# Reading the interface between a minibinder and a DUF4878 protein

A phenylalanine on one of the target's helices meets aromatic rings from the starting binder, at one end of a largely hydrophobic site that stretches across helices to a strand and loop. The target is a DUF4878 domain-containing protein from an Actinomycetes bacterium, and the binder is a 65-residue minibinder that approaches it with two helices. All structures and outcomes here are predicted, and none comes from a binding measurement.

Target sequence: MRRLALLFVASLALAACGSSSQTSTNGDAAAKAQIKSAYQKFFSGQTSVSDRVSLLQNGPQFKTAIQALASNPLAKNVNVAVSSVRLEGANEAKVVYTVKLGSAGLPKQTGTAVRENGTWKVGYASLCRLVALQGSTPPACKP

Starting binder: NPEYEKAFIAFVVAIIRQQIADIRRRLRRRRRKKGKSKEEKAEERELEQLLQQALEFLRELEALQ

Each step mutates the parent, meaning the best binder so far.

## Step 1: A14V and L50Y

Together, A14V and L50Y make for a better predicted binder. On binder helix 1, valine keeps the alanine's contact with target Q134 and trades L130 for L106. On helix 2, tyrosine reaches target L74, where leucine had no lasting partner.

Added hydrophobic contact may help, but the pose also shifts: binder E5 gains hydrogen bonds to the target backbone, while R26 loses its own. Neither mutation can take sole credit, and both carry forward.

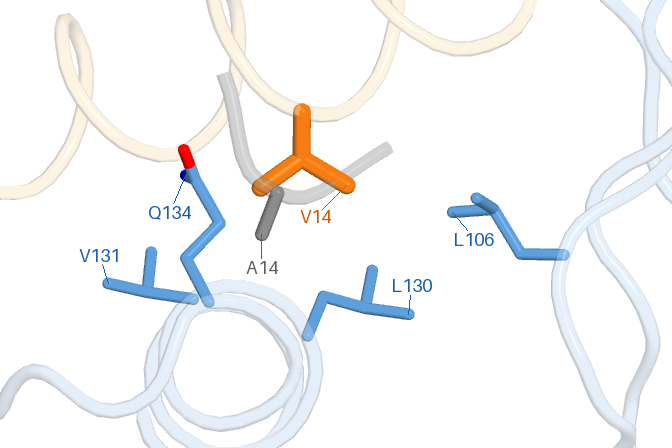
A14V, with the old side chain in gray, the new one in orange, and target L106, L130, V131 and Q134 in blue. In every panel, a dashed line is a polar contact in that particular model; only those that persist from model to model count as bonds in the text.

## Step 2: Y4K and D22E

With Y4K and D22E, predicted binding weakens sharply. On the parent's first helix, Y4 lies against target N58, Q61, F62 and A140, while D22 hydrogen-bonds to target S103. The variant cannot be placed reliably, so the lost ring and the lengthened acid are only suspects. The parent stays.

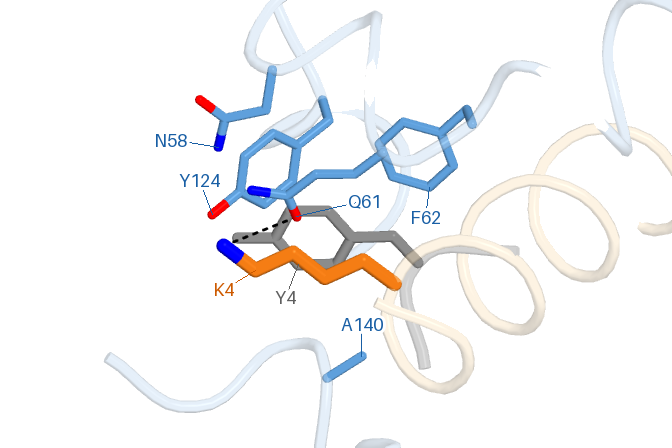
Y4K beside target N58, Q61, F62 and A140.

## Step 3: F8Y

For F8Y, the prediction is a large gain of affinity. This helix 1 ring keeps its place among target F42, F62, A65, I66, L69 and L127, giving up only L56. Elsewhere, binder Y4 gains a hydrogen bond to target N58, and binder F57 and L61 settle against target L69.

The added hydroxyl shows no hydrogen bond of its own, so its benefit may come from subtly reseating the binder. F8Y joins the parent.

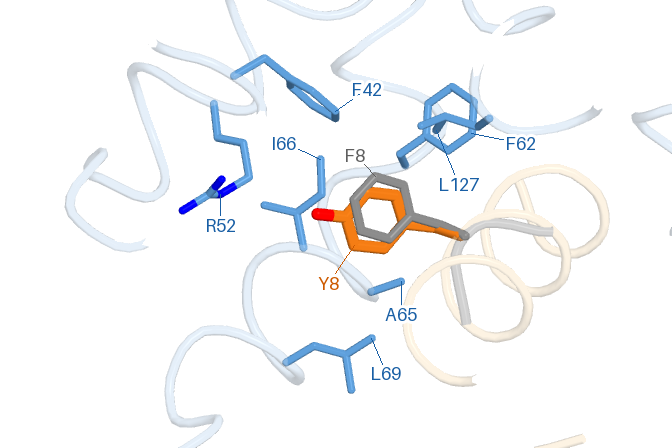
F8Y among target F42, R52, F62, I66, L69 and L127.

## Step 4: E5R, V13Q and Q53F

The binder bearing E5R, V13Q and Q53F is expected to hold the target far less tightly than the parent does. Parent E5 hydrogen-bonds to target T64 and to the backbone of T64 and A65. Binder V13 only grazes target Q134, and binder Q53 rests on target P73.

No dependable pose emerges. A carboxylate accepts hydrogen bonds that arginine's side chain cannot, making E5R a plausible but unproven cause. All three are dropped.

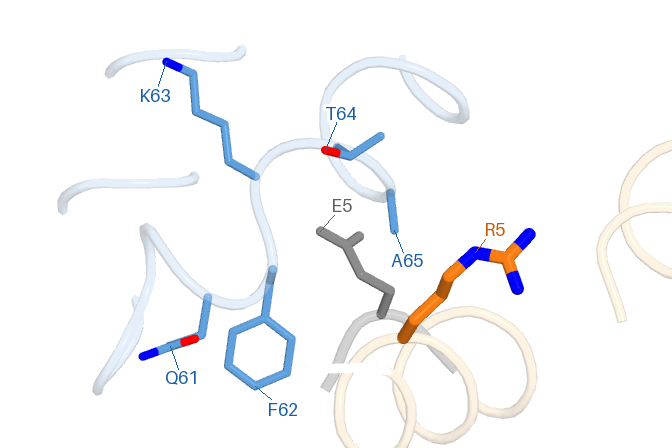
E5R, overlaid on the parent's pose, near target F62, T64 and A65.

## Step 5: E5Q and F11W

E5Q with F11W makes for a much worse predicted binder, whose position on the target is uncertain. Glutamine removes the charge beside target T64. Tryptophan enlarges a helix 1 ring already fitted against target F42, F43, L127 and L130. Weaker hydrogen bonding or crowding could be responsible, and neither mutation is kept.

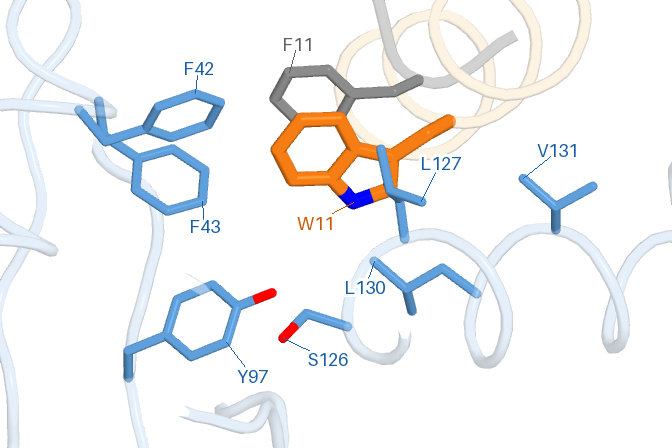
F11W with target F42, F43, L127 and L130.

## Step 6: R17I and I23V

With R17I and I23V, modelled binding falls steeply. Isoleucine cannot reproduce the hydrogen bond from binder R17 to target Q134, and the shorter valine no longer reaches target L74. Binder E5 also loses its bonds to the target backbone. Helix 1 seems to loosen at several points, and the parent stands.

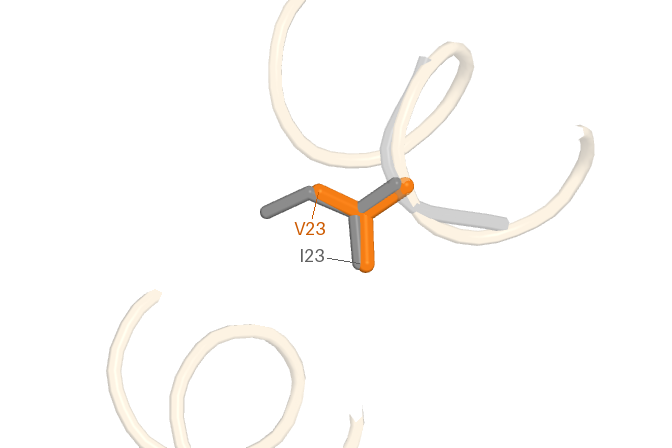
I23V, with the parent overlaid on the new pose and no target residue close enough to draw.

## Step 7: Q19F, E43K and E44Q

The predicted outcome of Q19F, E43K and E44Q is a gain of affinity. On helix 1, Q19 touches target L74 and L101 and hydrogen-bonds to the L74 backbone. Phenylalanine gives up that bond and spreads across target V78, V99, K100, L101, G105 and L106, a largely nonpolar patch suited to a ring.

Binder positions 43 and 44, on helix 2, make no persistent contact before or after. That points toward F19, although a contribution from the changed charge cannot be excluded. All three carry forward.

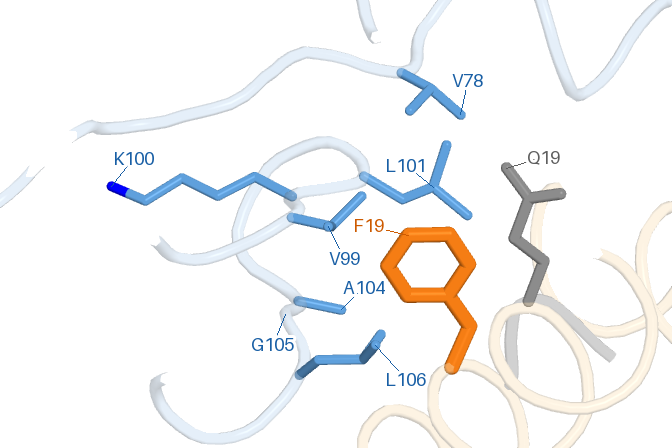
Q19F against target V78, V99, K100, L101 and L106.

## Step 8: F11L, F19M and Y50F

Carrying F11L, F19M and Y50F, the binder is predicted to engage much less tightly than its parent. Leucine retains target L127 and L130 but loses F42 and F43. Methionine covers much of the old patch, exchanging target V78 for A104, while binder F50 keeps the tyrosine's partners. The lost aromatic packing is a reasonable explanation, though the effects cannot be separated. The set is discarded.

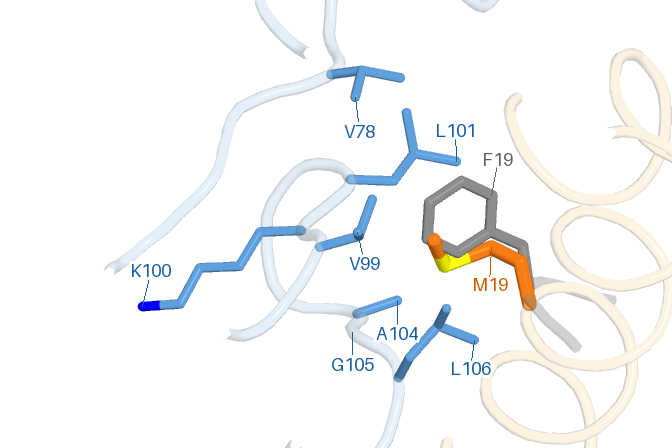
F19M near target V78, V99, L101, A104 and L106.

## Step 9: Q18R

Q18R makes for an essentially unchanged binder in the prediction. Arginine preserves this helix 1 position's contact with target L106 and also reaches L133. An extra contact need not bring a net benefit, and the parent keeps Q18.

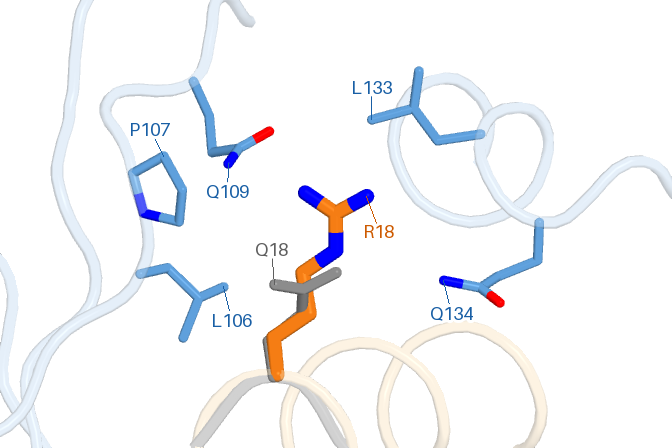
Q18R alongside target L106, P107 and L133.

## Step 10: I16V, Q18E and F57M

With I16V, Q18E and F57M, computed binding holds about steady. Valine loses only a glancing touch on target L74, and glutamate still meets target L106. On helix 2, methionine keeps target N72 and swaps L69 for L74, perhaps an even trade. None is adopted.

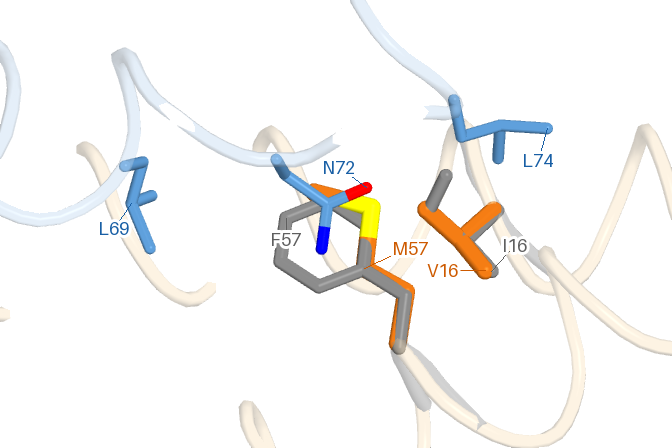
F57M and I16V around target L69, N72 and L74.

## Step 11: F19W

For F19W, the prediction is a loss of affinity. Tryptophan keeps most of the phenylalanine's partners and adds a hydrogen bond to the backbone of target V99. However, it loses target G105, while binder I15 leaves target L106 and binder Y50 leaves target L74. The larger ring may cost more in neighbouring packing than its hydrogen bond returns. F19 stays.

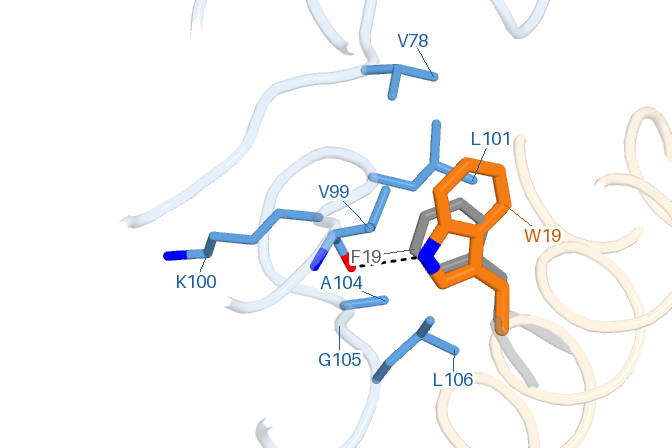
F19W beside target V78, V99, L101, G105 and L106.

## Step 12: A7E and R26V

The binder with A7E and R26V is expected to grip less tightly than the parent. Early in helix 1, glutamate extends the alanine's contact with target P138 to Y124, A140 and C141. Farther along, valine forfeits the arginine's hydrogen bond to the backbone of target S103 and its contact with A104.

Either that loss or the cost of partly burying a charge could explain the result. Both mutations are set aside.

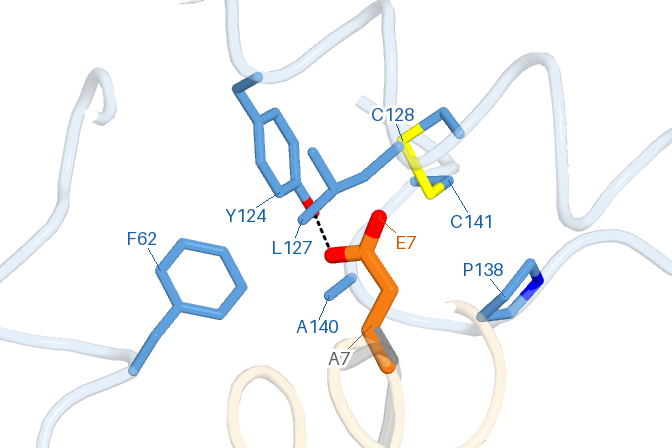
A7E near target Y124, P138, A140 and C141.

## Step 13: E3D, Y4M and E60Q

E3D, Y4M and E60Q make for a binder predicted to be roughly the parent's equal. The shorter aspartate only brushes target P139 and A140. Methionine holds target Q61 and F62 while losing A140, and binder position 60 still skims target N72. A ring therefore seems dispensable at binder position 4 if nonpolar packing remains. The parent is retained.

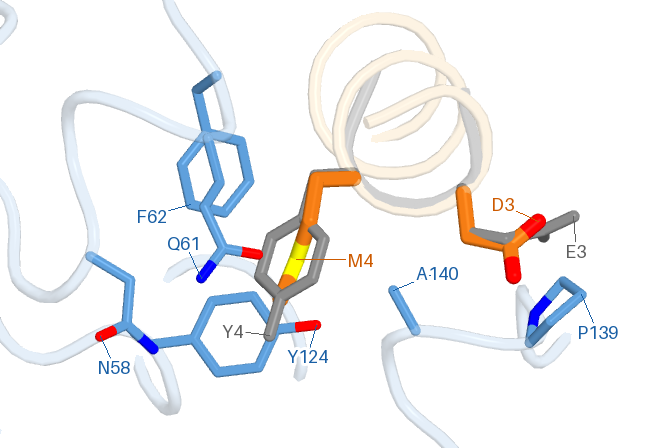
Y4M and E3D with target Q61, F62, P139 and A140.

## Step 14: R30K

With R30K, predicted binding is about the same. Neither side chain makes lasting contact with the target from this helix 1 position, and the positive charge is conserved. R30 remains.

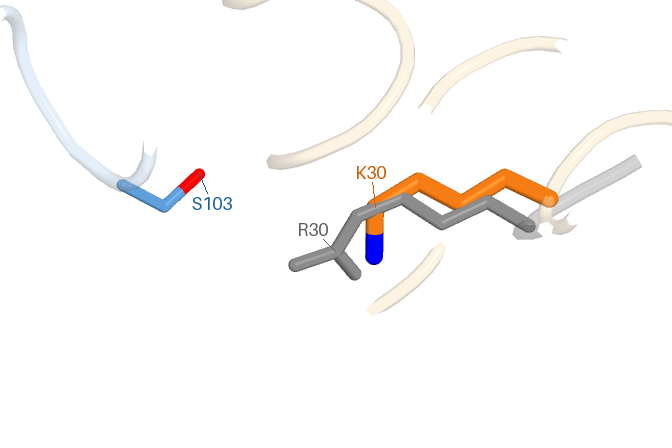
R30K shown with target S103.

## Step 15: E3Y, E5M and A54K

The computed outcome of E3Y, E5M and A54K is a large loss of affinity, with no trustworthy pose. In the parent, E3 rests on target P139, E5 hydrogen-bonds to target T64, and A54 sits just within reach of target L74. Losing the E5 carboxylate would fit steps 4 and 5, but the bulkier tyrosine and lysine may also interfere. None carries forward.

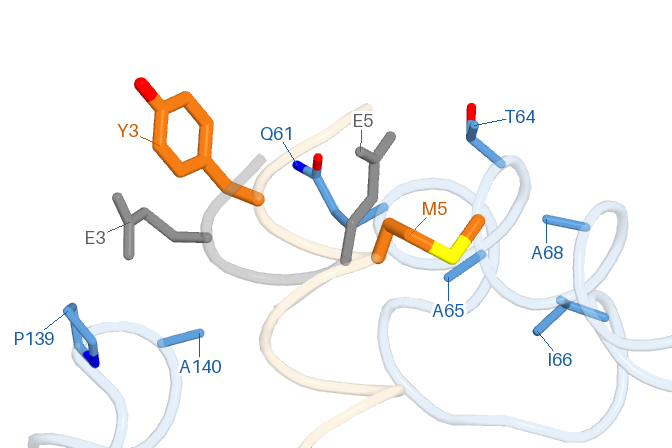
E5M and E3Y, overlaid on the parent's pose, near target T64, A65 and P139.

## Step 16: A7D, F19S and F57E

Bearing A7D, F19S and F57E, the binder is predicted to engage far more weakly than the parent. Without a reliable pose, the old contacts are the only guide. Serine is probably too small to cover the patch around target V99 and L101, while the acids would bring charge to target P138 and L69. The parent is unchanged.

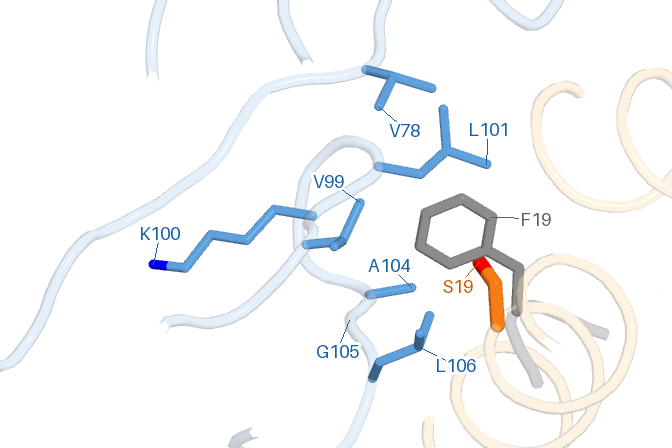
F19S, overlaid on the parent's pose, near target V78, V99, L101 and L106.

## What the target wants

The best design carries F8Y, A14V, Q19F, E43K, E44Q and L50Y. It has a confidently modelled interface and is predicted to bind far better than the start.

Final binder: NPEYEKAYIAFVVVIIRQFIADIRRRLRRRRRKKGKSKEEKAKQRELEQYLQQALEFLRELEALQ

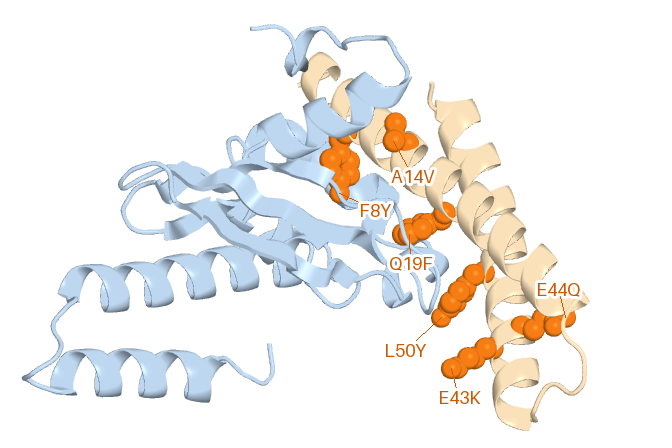
The final complex, with the target in pale blue, the binder in pale orange, and side chains that differ from the start as orange spheres.

The predictions favor a row of aromatic side chains along binder helix 1. Y8, the only gain traced to a single mutation, sits among target F62, I66 and L69. Binder F11 meets target F42 and F43, and binder F19 covers the patch around target V99 and L101. Between them, binder V14 and I15 add aliphatic packing, while Y50 on helix 2 reaches target L74, N77 and L101.

Around this core, the predictions favor keeping hydrogen bonds from binder E5, R17 and R26 to target T64, Q134 and the S103 backbone respectively, although each was changed only alongside other mutations. Binder positions 18 and 30 appear tolerant, and methionine seems acceptable at 4 and 57.

The predictions argue against enlarging binder F19 to tryptophan. Less directly, they discourage shrinking F19, resizing F11, removing the acid at position 5, or placing charge at binder positions 4, 7 and 57, which face largely nonpolar parts of the target.